Sixteen steps around one esterase surface: reading a nanobody's predicted interface

The target is pimeloyl-[acyl-carrier protein] methyl ester esterase from Alphaproteobacteria, an enzyme of biotin synthesis. The binder is a nanobody of 121 residues.

Target sequence: MKVMLFHGWGFDASFWEGVVACLPAGSAIVACAERGYFGASVTEAWPEGPRAGTVAVGHSMGMLHLLADAPRDPPGAMLSINGFARFCAGPDFPAGVPGRLPTRMLARLETAPAEVLATFRAGQGEGAAGLAEPPPTIAGERLADDLCLLIDADMRAQWASFTGPKAALAGVDDALITRAHAFACFGDALRQIPGGHLLPLTAPRLCADAILALGAGL

Starting nanobody: QVQLQESGGGLVQPGGSLRLSCAASGRPFGLYKMSWFRQAPGKEREFVAVAKYGSGSAFYADSVQGRFTVSRDDAKNTVYLQMNSLKPEDTAVYYCAIIRRLLGGKEEDYWGQGTQVTVSA

The site on the target is mostly helical. Its helices supply His65, Ala68, Asp69, Pro71, Arg72, Glu141, Ala144, Asp145, Asp146, Cys148, Leu149, Asp152, Ala157 and Gln158, while loops add Arg35, Ala153, Asp154 and Met155. It is therefore rich in acidic side chains, with greasy patches between them. Structures and outcomes alike are computed here, not measured in a laboratory. Each mutant was compared with the best design so far, the baseline, and replaced it only if it ranked higher. The starting nanobody had no reliable predicted placement on the target, so its own contacts cannot be read.

The first mutant combined Gly26Asn and Gly56Tyr, in CDR1 and CDR2 of the nanobody. Its predicted effect was negative, and the starting design remained the baseline. Neither design had a dependable pose, so the contacts cannot explain the result. In general terms, both substitutions replace a flexible glycine with a larger polar or aromatic residue, which may restrict the loops.

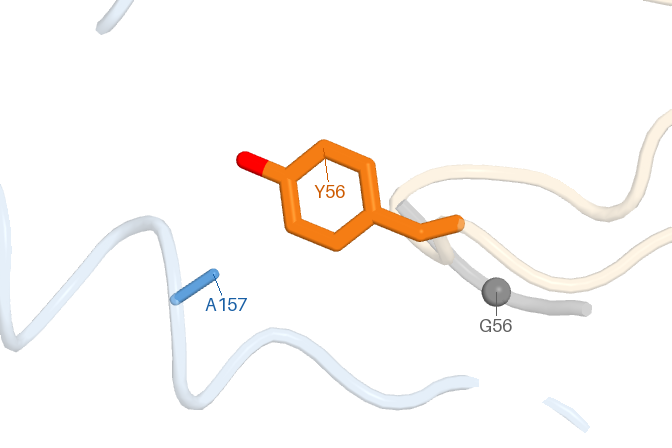
Close-up of Gly56Tyr, with the old binder laid onto the new pose and the target's Ala157 drawn; the old side chain is gray, the new one orange and the target blue. These views use one predicted model apiece and draw its polar contacts as dashes; the description keeps to bonds found in a majority of the models.

Next came Lys33Leu/Lys106Arg, which swapped a charged CDR1 residue for a greasy one and exchanged one positive residue for another in CDR3. This mutant was inferior by the score, so neither substitution was kept. With no trustworthy pose before or after, nothing at the interface accounts for the drop.

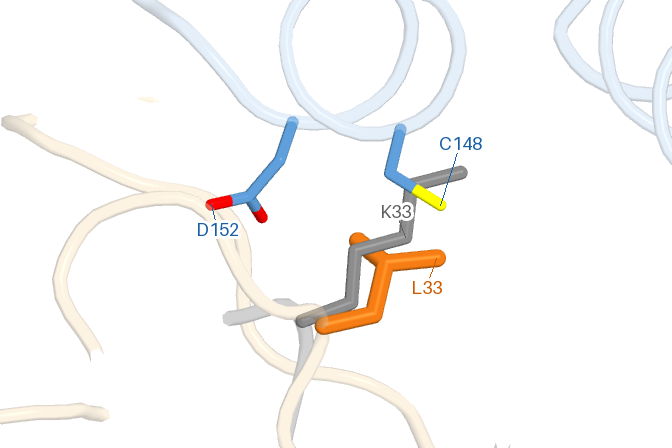
Close-up of Lys33Leu, with the old binder laid onto the new pose and the target's Cys148 and Asp152 drawn.

Arg27Asp/Gly104Glu placed a negative charge in CDR1 and another in CDR3. The pair was predicted to be harmful, and the baseline stayed as it was. No contacts could be assigned with confidence in either design. Still, added acids are a doubtful match for a target surface that already carries many, and repulsion is a plausible reason.

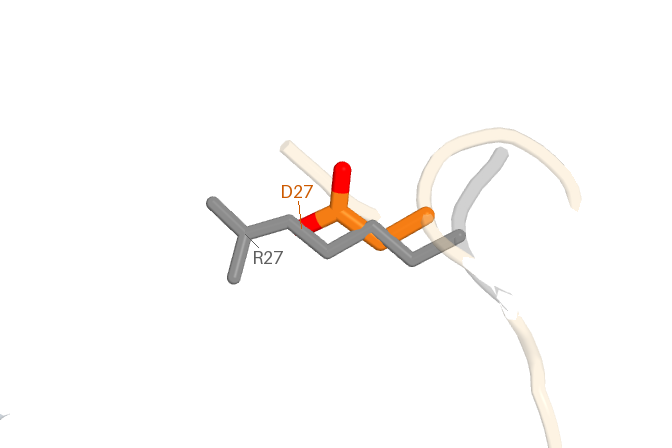
Close-up of Arg27Asp, where no target residue lies close enough to be drawn.

Three CDR3 substitutions were then made together: Ile99Gly/Leu103Phe/Lys106Arg. The mutant was predicted to improve binding by a large margin, and it became the new baseline. A readable interface now appeared. Arg106 formed a salt bridge with the target's Glu141, a natural match of opposite charges, whereas Gly99 and Phe103 held no steady contact with the target. Lys106Arg had also been present in the inferior Lys33Leu/Lys106Arg mutant, so it was not enough in that setting. The three substitutions cannot be credited separately here.

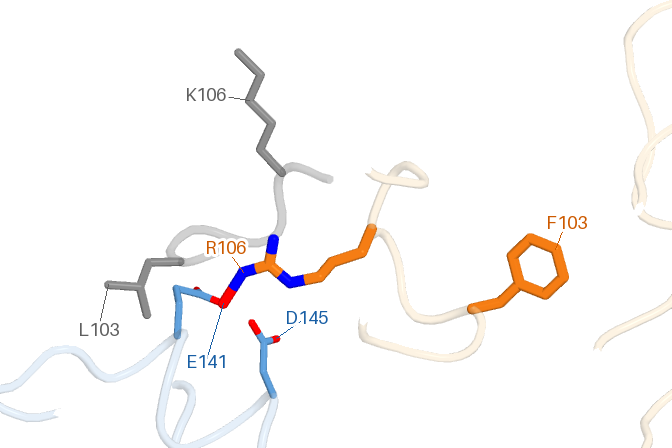
Close-up of Leu103Phe and Lys106Arg, with the old binder laid onto the new pose and the target's Glu141 and Asp145 drawn.

Tyr53Trp/Gly54Ile changed two neighbours in CDR2 of this new baseline. The predicted effect was strongly negative, and both were discarded. In the baseline, Tyr53 lay against the target's Cys148, Leu149, Asp152 and Ala153, while Gly54 made only light contact with Asp154, Met155 and Gln158. The mutant had no reliable pose in which to see what replaced them. Both new side chains are larger, so crowding in a close-fitting loop is a reasonable guess.

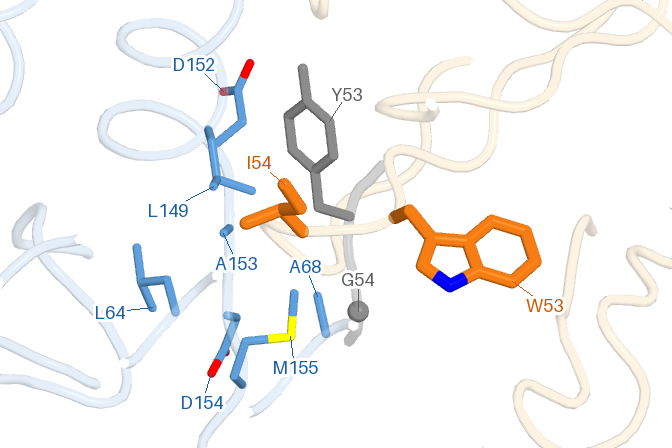
Close-up of Tyr53Trp and Gly54Ile, with the mutant laid onto the earlier design's pose and target residues including Leu149, Asp152, Ala153 and Asp154 drawn.

Pro28Trp/Ser55Lys/Arg101Tyr touched all three CDRs at once. It was far inferior by the score, leaving the baseline unchanged. Before the change, Pro28 rested on the target's Arg72, and Ser55 shared a backbone-to-backbone hydrogen bond with Asp154. Arg101 formed salt bridges with Glu141 and Asp145 and also lay against Ala144 and Cys148. No dependable contacts remained to be read afterwards. Tyrosine cannot replace arginine's positive charge beside two acids, which probably contributed, though the other two substitutions may have mattered as well.

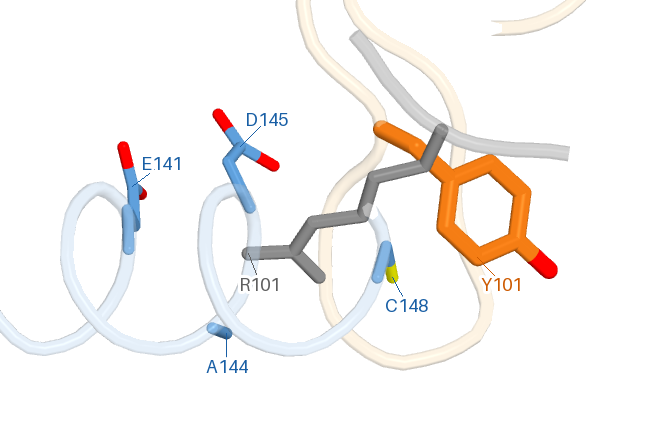
Close-up of Arg101Tyr, with the target's Glu141, Ala144, Asp145 and Cys148 drawn.

Leu31Thr/Gly54Asn/Ser55Ile altered CDR1 and CDR2. Together they were predicted to be very harmful, and none was carried forward. Leu31 had been nestled against the target's His65 and Leu149, Gly54 had brushed Asp154, Met155 and Gln158, and Ser55 had held its backbone bond to Asp154. The mutant's placement was too uncertain to show their replacements. Threonine is smaller and more polar than leucine, so a weaker greasy contact at position 31 is one likely factor.

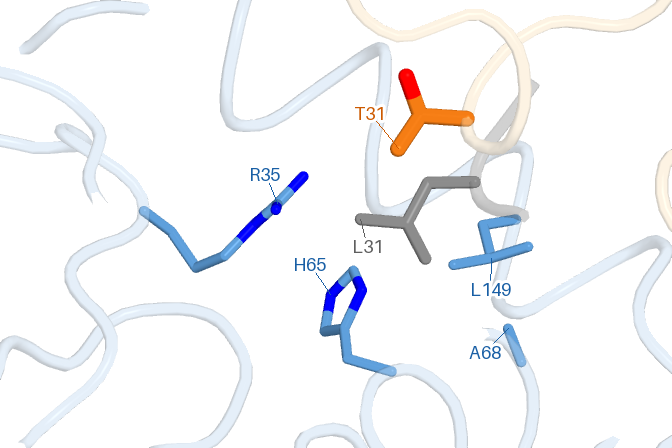
Close-up of Leu31Thr, with the target's Arg35, His65, Ala68 and Leu149 drawn.

Gly30Arg/Arg106Lys paired a CDR1 substitution with one in CDR3. This mutant was predicted to impair binding severely, so the baseline held. Gly30 had only grazed the target's Ala68 and Met155, and Arg106 had its salt bridge with Glu141. Neither new residue could be placed with confidence. Lysine keeps the positive charge at position 106, so the bulk of arginine at position 30 may be the larger problem, but the pair does not settle it.

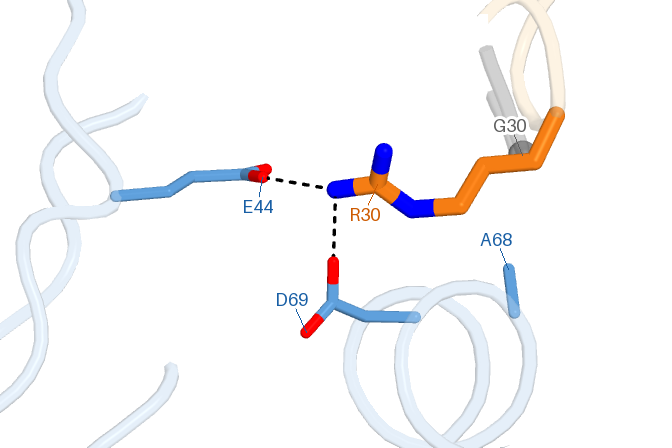
Close-up of Gly30Arg, with the target's Glu44, Ala68 and Asp69 drawn.

Gly54His/Ser55Asn returned to the tip of CDR2. By the score it was much worse than the baseline, which was retained. The residues replaced were the glycine lightly touching the target's Asp154, Met155 and Gln158, and the serine whose backbone bonded to the backbone of Asp154. After the change, no pose was reliable. Asparagine still has a backbone able to form such a bond, so the larger side chains may have disturbed the loop's shape instead.

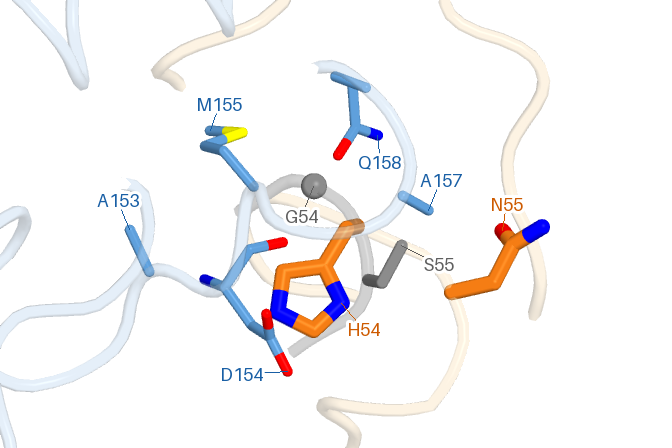
Close-up of Gly54His and Ser55Asn, with the mutant laid onto the earlier design's pose and the target's Ala153, Asp154, Met155, Ala157 and Gln158 drawn.

Gly30Ser/Arg101Lys/Arg106Leu combined a small CDR1 change with two in CDR3. The predicted effect was negative and large, and all three were dropped. Arg101 had bridged the target's Glu141 and Asp145, Arg106 had bridged Glu141, and Gly30 had made slight contact with Ala68 and Met155. What the new residues did is unclear, because the mutant lacked a trustworthy pose. Leucine removes a positive charge facing an acidic patch, which offers a simple partial explanation.

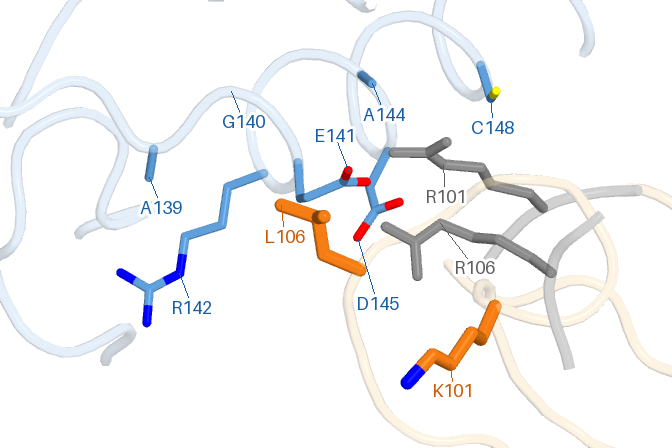
Close-up of Arg101Lys and Arg106Leu, with the mutant laid onto the earlier design's pose and target residues including Glu141, Ala144, Asp145 and Cys148 drawn.

Gly30Phe/Leu31Met/Ser55Gly was the next combination. It was predicted to be highly detrimental, and the baseline did not move. Gly30 had sat lightly by the target's Ala68 and Met155, Leu31 had packed against His65 and Leu149, and Ser55 had contributed its backbone bond to Asp154. None of these contacts could be followed into the mutant. Methionine is also greasy, so lost hydrophobic character at position 31 is not an obvious cause; the bulk of phenylalanine at position 30 is another candidate.

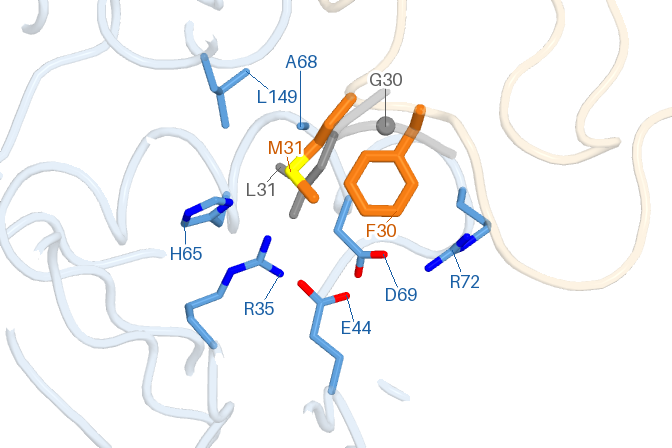
Close-up of Leu31Met and Gly30Phe, with target residues including His65, Ala68, Asp69, Arg72 and Leu149 drawn.

Leu31Tyr/Tyr53Phe changed one contact residue in CDR1 and one in CDR2. The mutant was far inferior by the score and was set aside. Leu31 had been against the target's His65 and Leu149, and Tyr53 against Cys148, Leu149, Asp152 and Ala153. Afterwards neither residue had a dependable position. Phenylalanine keeps the aromatic ring, so the larger, more polar tyrosine at position 31 may be the main disturbance, although the loss of Tyr53's hydroxyl cannot be excluded.

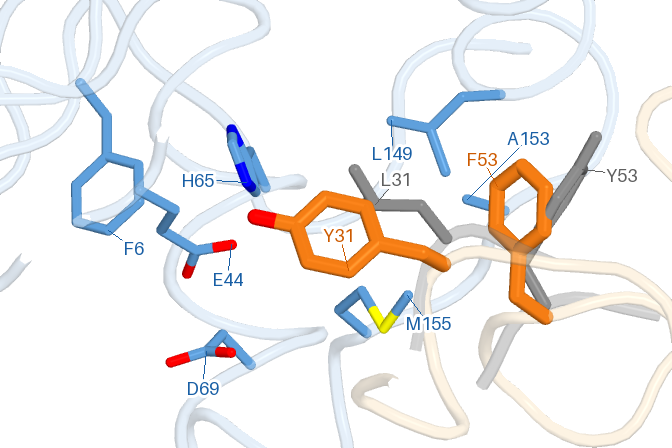
Close-up of Tyr53Phe and Leu31Tyr, with the mutant laid onto the earlier design's pose and target residues including His65, Asp69, Leu149 and Ala153 drawn.

Lys33Leu/Glu108Pro put Lys33Leu together with a new CDR3 substitution. The predicted effect was positive, a plain gain, and this mutant became the baseline. Yet neither position had a steady contact with the target before or after, so the contacts do not explain the improvement. An indirect effect on the nanobody's own loops is possible. Lys33Leu had earlier been part of an inferior mutant, in a different background and with a different partner.

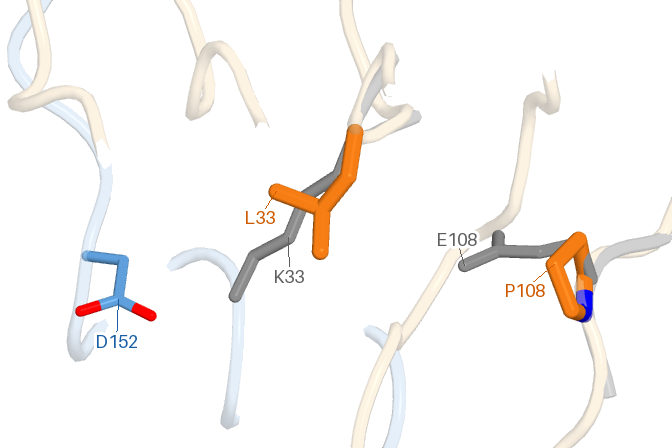
Close-up of Lys33Leu and Glu108Pro, with the target's Asp152 drawn.

Tyr53His/Gly54Ala was tested on the updated baseline. It was predicted to be strongly harmful, so neither substitution was adopted. Tyr53 still lay on the target's Cys148, Leu149, Asp152 and Ala153, with Gly54 lightly touching Asp154, Met155 and Gln158. The mutant's pose was too unsure to compare. Histidine has a smaller, more polar ring than tyrosine, which would be expected to cover this patch less well.

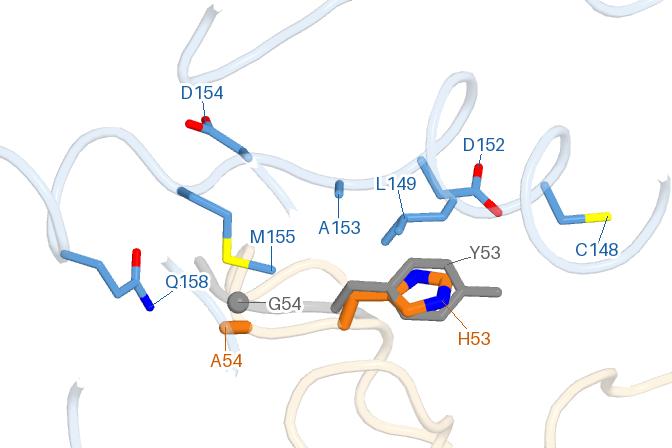
Close-up of Tyr53His and Gly54Ala, with target residues including Cys148, Leu149, Asp152 and Asp154 drawn.

Gly30Ser/Leu31Ala/Arg106Lys was much inferior by the score, and the baseline was kept. This time the mutant's contacts could be read. The side chain of Ser30 gained a hydrogen bond to the backbone of the target's Ala68 and packed against that residue. Lys106 bridged Glu141, where Arg106 had bridged Asp145 in the baseline. Leu31, however, had covered His65 and Leu149, and Ala31 only skimmed Ala68 and Leu149. The loss of greasy surface at position 31 is the likeliest reason, and the new contacts evidently did not make up for the mutant's losses.

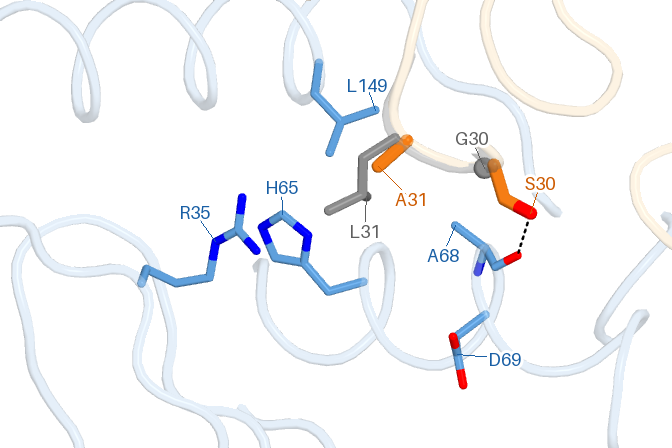
Close-up of Leu31Ala and Gly30Ser, with the target's Arg35, His65, Ala68, Asp69 and Leu149 drawn.

Gly56Arg/Arg100His joined a CDR2 substitution to one in CDR3. It was predicted to impair binding greatly, and both were rejected. Gly56 had made faint contact with the target's Asp152 and Asp154. Arg100 had a salt bridge with Asp146 and a side-chain hydrogen bond to the backbone of Asp145, despite sitting near the like-charged Arg35. The mutant gave no reliable view of either new residue. Histidine is shorter than arginine and often uncharged, so a weaker hold on the acids is a fair inference.

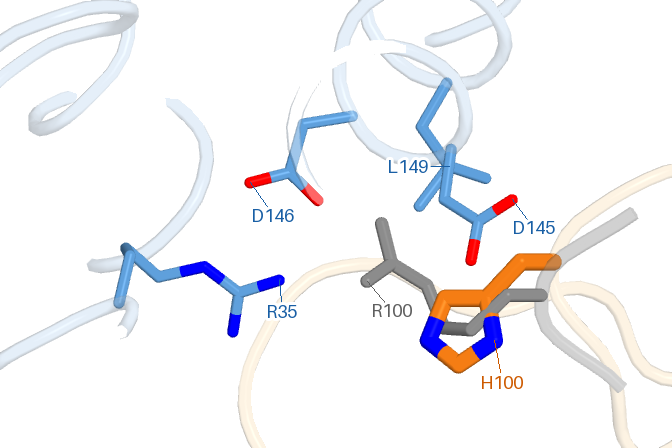
Close-up of Arg100His, with the target's Arg35, Asp145, Asp146 and Leu149 drawn.

The best design overall was therefore the Lys33Leu/Glu108Pro mutant, which also carries Ile99Gly, Leu103Phe and Lys106Arg. It was far superior to the starting nanobody by the score, and its predicted interface is confident.

Best design: QVQLQESGGGLVQPGGSLRLSCAASGRPFGLYLMSWFRQAPGKEREFVAVAKYGSGSAFYADSVQGRFTVSRDDAKNTVYLQMNSLKPEDTAVYYCAIGRRLFGGREPDYWGQGTQVTVSA

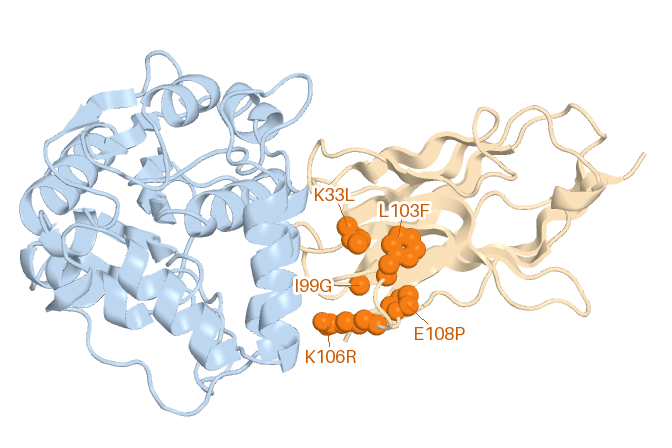
The whole complex of the best design, with the target in pale blue, the binder in pale orange and the side chains that differ from the start shown as orange spheres.

What does this target want from a binder? The predictions favor positive charge in CDR3 facing the target's acidic helix. Arg100 pairs with Asp146, Arg101 with Glu141 and Asp145, and Arg106 with Asp145. Every mutant that changed one of these arginines in the readable baselines fell far behind. Lysine at position 106 could still form a salt bridge, so its own cost is unknown.

They also favor a mid-sized greasy side chain at position 31, against His65 and Leu149, and tyrosine at position 53, over Cys148, Leu149, Asp152 and Ala153. Threonine, methionine, tyrosine and alanine at position 31 all appeared in much weaker mutants, as did tryptophan, phenylalanine and histidine at position 53. In CDR2, Ser55 is best left in place, where its backbone bonds to Asp154, and Gly54 is best left small. Gly30 also looks safer unchanged. Lys52, which pairs with Asp152, and the framework residues Asp74 and Ala75, which rest on Pro71, were never varied, so their importance is untested.

The things to avoid are added acids near this surface, bulk at the CDR2 tip and the loss of CDR3 arginines. All of this advice carries one caution: every mutant combined at least two substitutions, so the share belonging to any single one remains an inference.